# Substitutions in a minibinder against a BolA-like protein

The target is a BolA-like protein from green plants (Viridiplantae).

Target sequence: MGVSKEQVIATLTSKLNPVHLEVIDTSGGCGASFVVEIVSEQFEAKRLLERHRIVNAALEEEMKEIHALSIKKVQTPQQWKPESQHSETTPTTEA

Starting minibinder sequence: MSKKEIARELVRVAEKYLSGEIRRISKEAAIRYFRLVRKYDPEYADESDEKDAMELYRKNPAGLMSFFYEFGEEVLAQ

Here is the predicted structure of the unmutated complex.
């Protein structure tokens, strides 16, 4: 009795608002093991250990059903895809 | 051990655990590996950092191994 990939995606999307998220079931579809790549602005100014702790804490409930959660990448959008800023939100319109 | 030797060891053990080649990492080993991180990165010297790392290990050993993997890879990329 594991968790669905869709549930993991939904939880991470809801809590971390990623600009990129990839979740792979590595247990042959049993929902017992996952690998995650996640890019979120919430990792800004956070040390690597904190980023990993944040992702694992977000999935605390799912972790009760998952045997292993591996995290391949925890990056800010700037580290991952600078081009994702093609509309930088500096709301300063002309004054 | 040199900085790069420690980084290679962290990557090696993390890869083996995450691939399933090693099925268990003891609490004592996890502590020892994190203290190697502390030795080379003074930003992790705070006692709360070891507590945080061991809390992660307790809840998800693969989570701490993932951290060791990325940390080691970043050191090796320097």
């Amino acid at each position: 009795m594991g968790v669905s990939k869709e549930q993991v995606i939904a939880t991470l999307t809801s809590k971390l608002n990623p600009v990129h998220l990839e979740v792979i079931d590595t247990s042959g579809g049993c929902g017992a093991s996952f690998v995650v790549e996640i890019v979120s602005e919430q990792f800004e100014a956070k040390r690597l250990l904190e980023r990993h702790r944040i992702v694992n804490a977000a999935l605390e409930e799912e972790m009760k059903e998952i045997h292993a959660l591996s995290i391949k990448k925890v990056q800010t959008p700037q580290q991952w895809k600078p081009e994702s800023q093609h509309s930088e939100t500096t709301p300063t319109t002309e004054a | 051990m040199s900085k790069k030797e420690i980084a290679r060891e962290l990557v090696r053990v993390a890869e083996k655990y995450l691939s399933g080649e090693i099925r268990r990492i003891s609490k004592e080993a996890a502590i020892r590996y994190f203290r190697l991180v502390r030795k080379y990165d003074p930003e992790y010297a705070d006692e709360s950092d070891e507590k945080d790392a061991m809390e992660l290990y307790r809840k998800n050993p693969a989570g701490l191994m993932s951290f060791f993997y990325e940390f080691g890879e970043e050191v090796l990329a320097q």

Every structure and effect described here comes from computational prediction, not from measurement.

1. The starting design is the first template, and it receives D52K, L56A and A62M. In binder helix 3, D52 forms a salt bridge with target R53 and L56 rests against target R53 and N56, while A62 in helix 4 grazes target A68, L69 and S70. The variant is predicted to bind far less tightly than the template and is dropped. It has no reliable modelled position, but a lysine facing an arginine and the loss of leucine's bulk are both plausible causes.

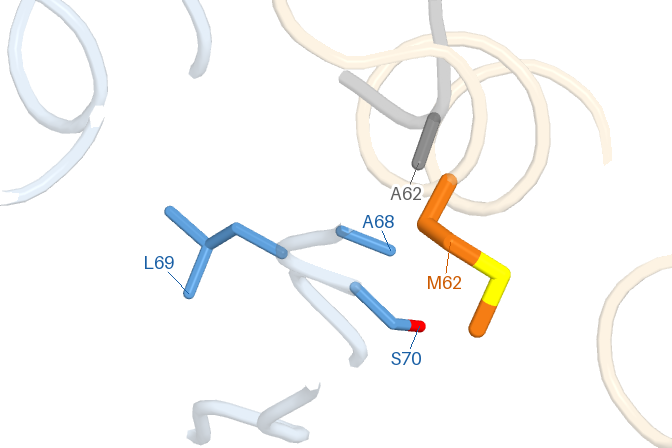
A62M beside target A68, L69 and S70, with the old side chain in gray, the new one in orange and target residues in blue. Each close-up shows one of several predicted models, with close polar atoms joined by dashes; the text follows the consensus of the predictions, so the two can differ.

2. F34I in helix 2 and A53T in helix 3 change two binder residues that lie against target L49. Predicted recognition of the target is far poorer, so the template stays. No dependable complex emerges. Both new side chains branch at the beta carbon, which may suit neither the helices nor the space around that leucine.

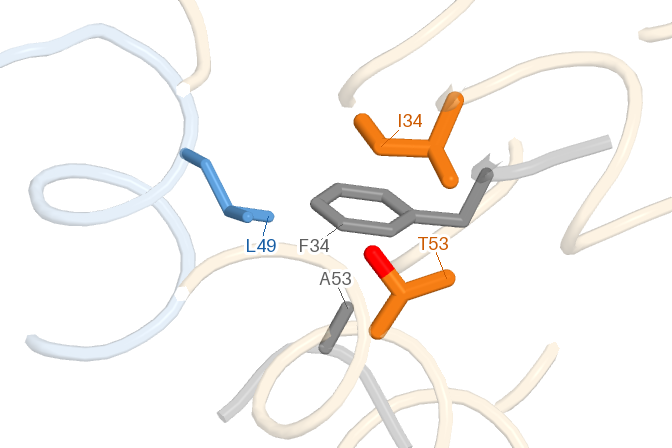
A53T and F34I around target L49.

3. D49E and D52L replace helix 3 aspartates that form salt bridges with target R47 and R53, respectively. The expected effect on affinity is beneficial, and this variant becomes the template. E49 keeps the bridge to target R47, while L52 lies along target R53 and makes a backbone hydrogen bond to it. Leucine may suit the arginine's hydrocarbon stem, though the longer reach of E49 could also contribute.

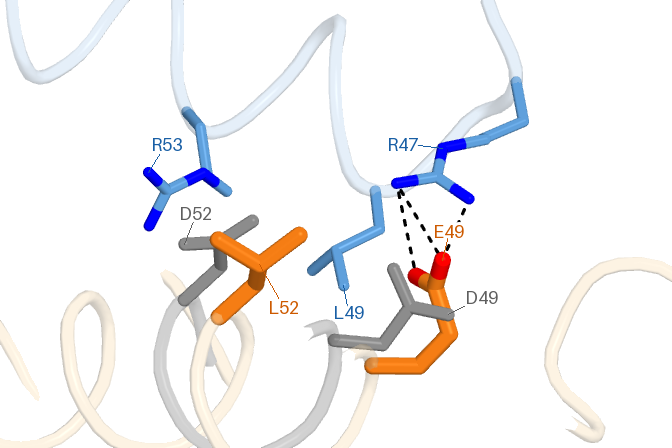
D52L and D49E with target R47, L49 and R53.

4. E49Y, A53Q and L56A all fall in helix 3, where E49 pairs with target R47, A53 brushes target L49, and L56 leans on target R53 and N56. The prediction is that binding is sharply down, and the template is kept. The variant cannot be placed with confidence. Removing a charge pair and a large hydrophobic side chain together probably leaves this helix too little to hold on with.

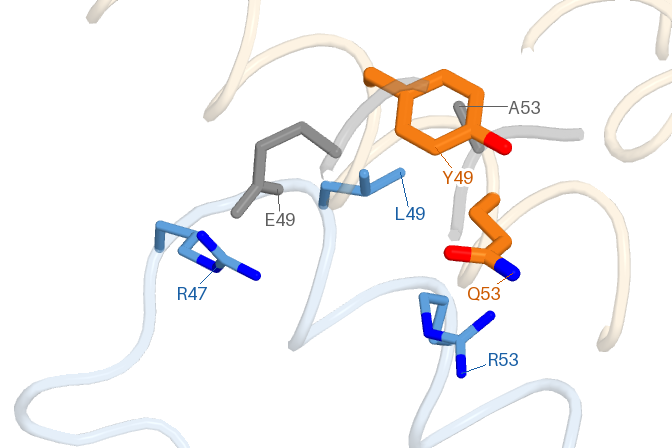
E49Y and A53Q, laid onto the template's pose, near target R47, L49 and R53.

5. This round combines L18H, E55Q and F67Y. L18 in helix 1 skims target S70, E55 in helix 3 pairs with target R53, and F67 in helix 4 nestles against target L48, L49 and H52. Computed binding falls far below that of the template, which stays. H18 meets target S70, Q55 hydrogen bonds to target R53, and Y67 keeps the same neighbors, but binder Y44 loses its hold on target L48 and L49. The missing charge or an added hydroxyl in a largely hydrophobic patch may be responsible.

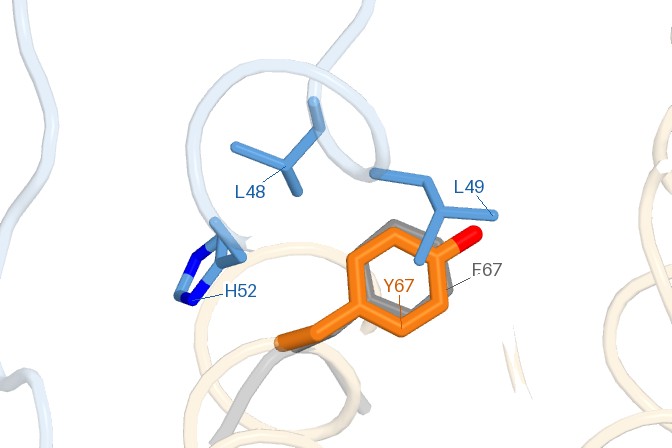
F67Y with target L48, L49 and H52.

6. Next come L52E, F67M and E74D. L52 lies along target R53, F67 covers target L48, L49 and H52, and E74 in helix 4 just reaches target L48. The variant is expected to bind much less tightly and is set aside. M67 keeps the ring's partners, and E52 forms a salt bridge with target R53, but binder E55 and L56 lose that arginine. The new bridge seems to displace existing contacts.

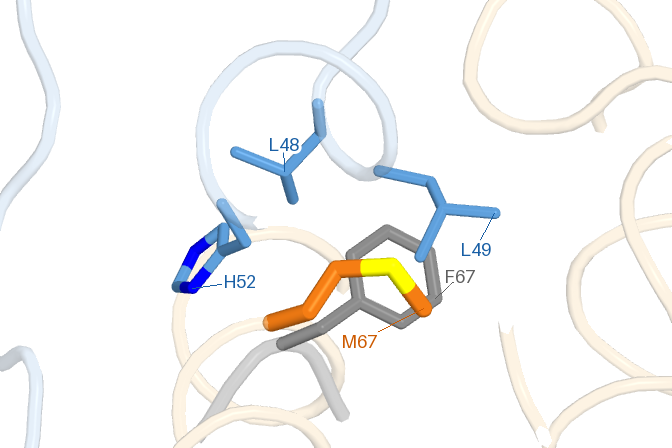
F67M with target L48, L49 and H52.

7. The substitutions are L52V, N60E and S66E. L52 contacts target R53. N60, in a loop, touches target M63 and hydrogen bonds to target N56 and the backbone of target L69, while S66 in helix 4 bonds to the backbone of target I71. Modelled recognition is far poorer, and the template stands. No trustworthy pose is available, but a glutamate side chain cannot donate hydrogen bonds as asparagine and serine do, which may break the links to the target's strand.

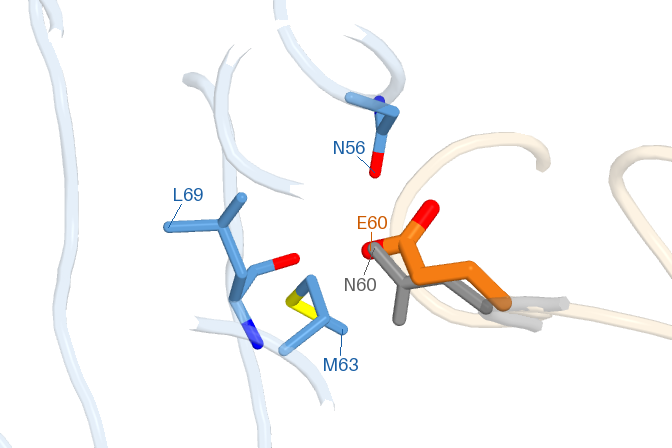
N60E, laid onto the template's pose, near target N56, M63 and L69.

8. E43D, F67V and E74K alter a loop residue resting on target R47, the ring over target L48, L49 and H52, and a marginal contact with target L48. The predicted effect on affinity is strongly detrimental, so none is kept. The binder's placement is uncertain. Valine is probably too short to fill the space of F67, although this round does not isolate it.

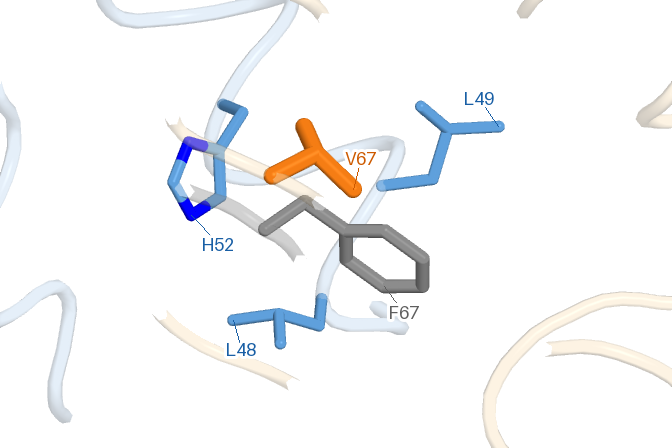
F67V with target L48, L49 and H52.

9. I31L in helix 2 and D46S in a loop change residues with no lasting target contact, while L52D restores the aspartate facing target R53. The computed call is that binding is down, and the template remains. D52 regains its salt bridge, and L31 and S46 still make no steady contact. Together with round 3, this suggests that leucine serves better here than an acid, even opposite a positive charge.

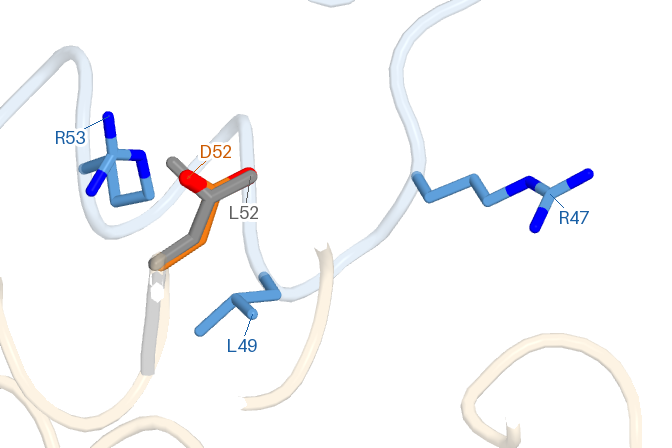
L52D with target R47, L49 and R53.

10. This round makes Y44F, E49Q and A62M. Loop residue Y44 sits against target R47 and L49 and hydrogen bonds to the backbone of target L48 and L49. E49 pairs with target R47, and A62 grazes target L69 and S70. Predicted binding drops steeply, leaving the template in place. M62 reaches target A68, but F44 and Q49 only brush target L49. The lost hydrogen bonds and salt bridge likely outweigh the added packing.

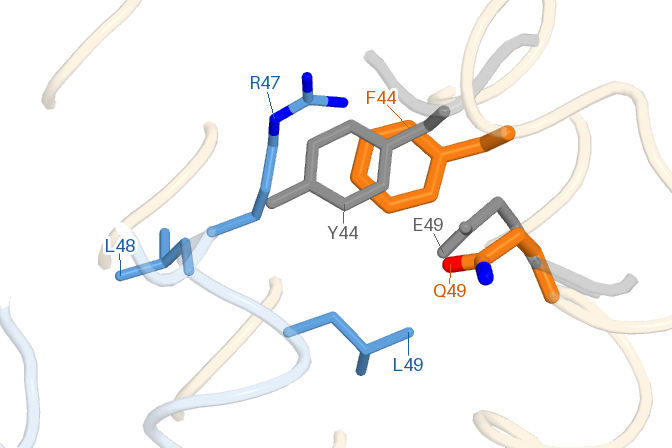
Y44F and E49Q with target R47, L48 and L49.

11. Y44S, L52D and F67M replace the tyrosine bonded to target L48 and L49, the leucine on target R53, and the ring over target L48, L49 and H52. The variant is predicted to bind less tightly and is not kept. S44 makes backbone-to-backbone hydrogen bonds with target L48 and L49, D52 pairs with target R53, and M67 retains the ring's neighbors. Binder E49 loses its bridge to target R47 and nears the like-charged target E50, while binder N60 loses its bond to target L69. These indirect changes may account for the decline.

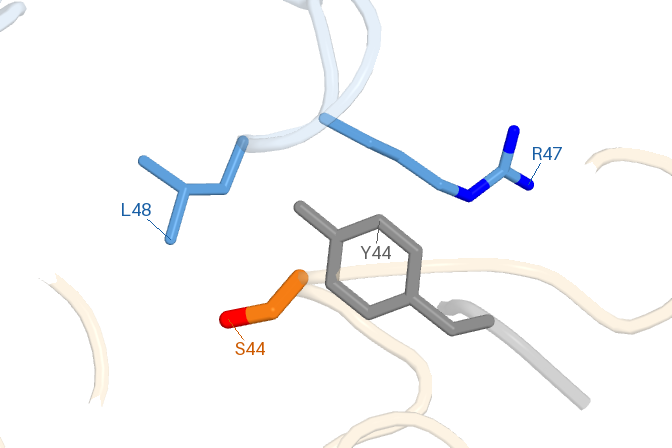
Y44S near target R47 and L48, with the old binder laid onto the variant's pose.

12. The pair here is N60W and E70Y. N60 links target N56, M63 and L69, while E70 in helix 4 touches target L48 and K73 and hydrogen bonds to target H52 and the backbone of target V74. Recognition is expected to be poorer, so the template holds. W60 lies on target N56, A57 and M63, and Y70 on target I71 and K72. Neither keeps its predecessor's hydrogen bonds, and binder Y44 loses its own. Aromatic bulk appears to be a poor exchange for these polar links.

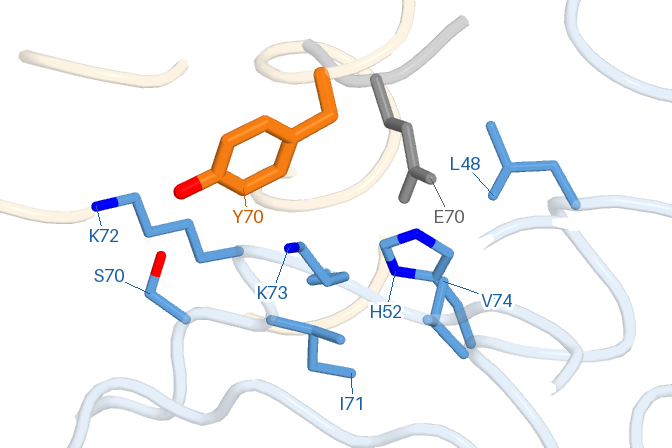
E70Y with target L48, H52 and S70 through V74.

13. Now come F34W, Y69R and E74Q. F34 rests on target L49, Y69 in helix 4 has no stable target contact, and E74 grazes target L48. The computed effect on affinity is beneficial, and all three enter the template. W34 and Q74 keep the earlier contacts, while R69 adds a hydrogen bond to the backbone of target I71. That extra tie to the strand is a plausible reason, but the substitutions are not separated here.

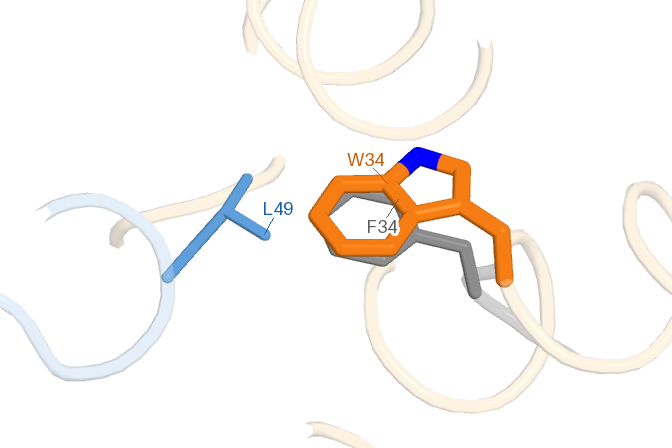
F34W beside target L49.

14. L52Y, A53W and N60K change the leucine on target R53, the alanine near target L49, and the asparagine linking target N56, M63 and L69. The prediction has binding far down, and the template is retained. Y52 stays on target R53, W53 presses on target L49, H52 and R53, and K60 touches target M63 and H67 without the former hydrogen bonds. Binder E49 switches from target R47 to R53, and binder E55 loses its bridge, suggesting that the added bulk shifts helix 3.

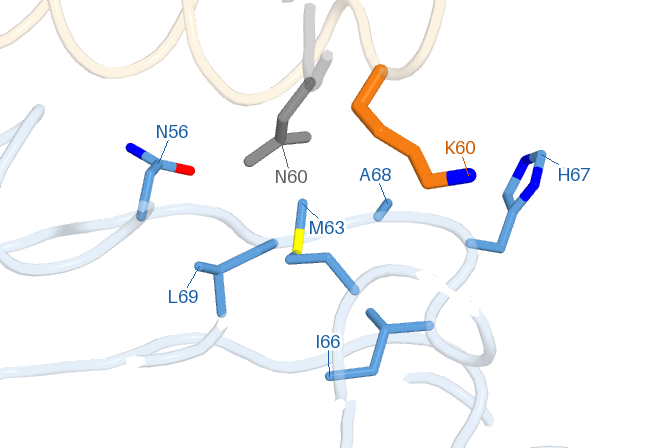
N60K with target N56, M63 and I66 through L69.

15. This round tries L18R, E55R and L56G. L18 skims target S70, E55 pairs with target R53, and L56 lies against target R53 and N56. Modelled binding is far weaker than the template's, and the variant is discarded. It settles into no reliable pose. R55 may repel target R53, and glycine both removes packing and tends to destabilize a helix.

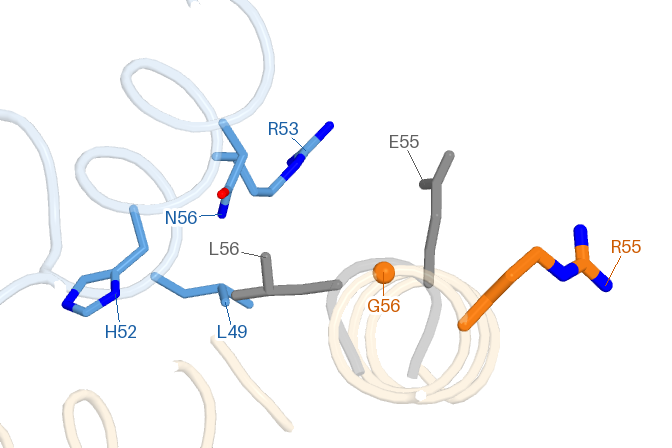
L56G and E55R with target L49, H52, R53 and N56.

16. L52Q, A53E and F71V alter the contact with target R53, a light touch on target L49, and a light touch from helix 4 on target L48. The variant is expected to bind far less tightly, so the template continues. Q52 hydrogen bonds to target R53, E53 forms a salt bridge with it, and V71 still grazes target L48. However, binder E55 loses its bridge, and binder Y44 and R69 lose bonds to target L49 and I71. As in round 6, new polar partners for the arginine seem to cost established contacts.

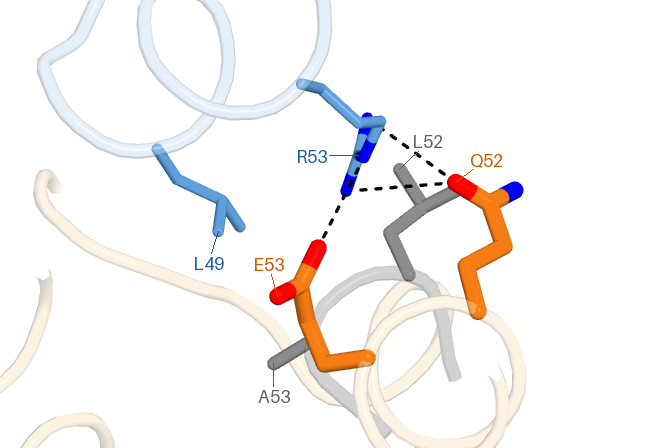
L52Q and A53E with target L49 and R53.

17. W34F, E43K and D46S change the ring on target L49, a loop residue that touches target R47 and makes a backbone hydrogen bond to it, and a loop residue with no steady contact. Predicted recognition is about the same, and the template is unchanged. F34 still meets target L49, and K43 rests on target R47 without the bond. Either ring seems acceptable at position 34, and the two loop acids appear dispensable, unless opposing effects cancel.

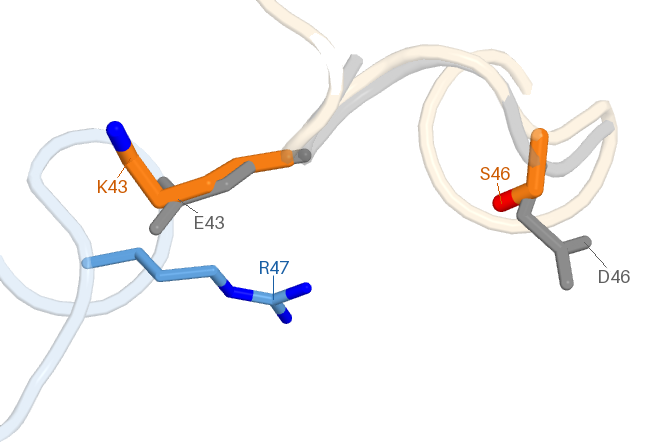
E43K and D46S near target R47.

18. The substitutions are E9M, Y44S and F71Y. E9 in helix 1 has no steady target contact, Y44 touches target L49 and bonds to the backbone of target L48 and L49, and F71 grazes target L48. The expected effect on affinity is beneficial, and the variant becomes the template. S44 makes a backbone hydrogen bond to target R47, while M9 and Y71 add no contacts. Binder E49 now lies against target R47 and L49, as binder E43 gives up its packing on that arginine. A smaller residue may let E49 settle closer, but Y44S also appears in the poorer variant of round 11, so any benefit may depend on context or come from the other substitutions.

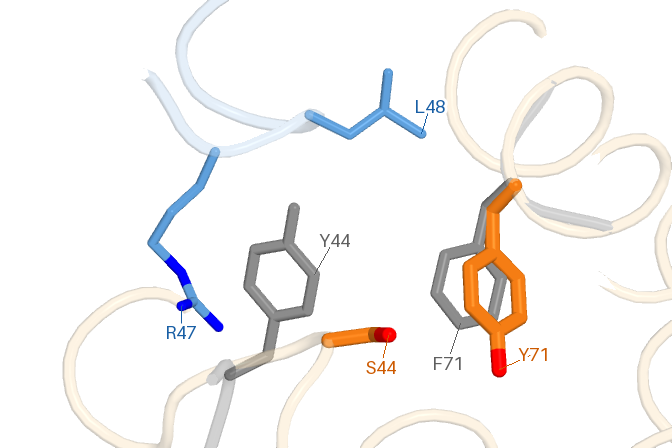
Y44S and F71Y near target R47 and L48, with the old binder laid onto the variant's pose.

The best design is the round 18 variant, which carries E9M, F34W, Y44S, D49E, D52L, Y69R, F71Y and E74Q. It is predicted to bind far better than the starting design, and its interface is modelled with confidence.

Final sequence: MSKKEIARMLVRVAEKYLSGEIRRISKEAAIRYWRLVRKYDPESADESEEKLAMELYRKNPAGLMSFFREYGEQVLAQ

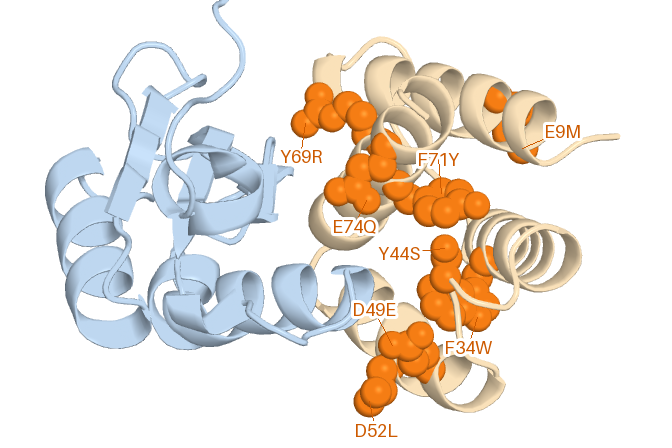
The whole final complex, with the target in pale blue, the binder in pale orange and side chains that differ from the start as orange spheres.

What does this target want from a binder? Every round changes several residues, so preferences at single positions are inferences. Around target L48, L49 and H52, the predictions favor hydrophobic cover from phenylalanine at binder position 67, phenylalanine or tryptophan at 34, and a small alanine at 53. For target R47 and R53, they favor glutamates at binder positions 49 and 55 to pair with the charges, and leucines at 52 and 56 to lie along target R53.

Along the target's strand from L69 to V74, the predictions favor side chains that hydrogen bond to the backbone: binder N60, S66, R69 and E70. At binder position 44, tyrosine and serine both appear in favored designs, each making hydrogen bonds near target R47 to L49, which the phenylalanine tried there does not.

The predictions argue against shrinking binder L56, enlarging A53, replacing F67, removing the negative charge at 49 or 55, or trading the hydrogen bonds of N60 and E70 for bulk. They also disfavor acids at binder positions 52 and 53, where an added salt bridge to target R53 repeatedly accompanies weaker computed binding.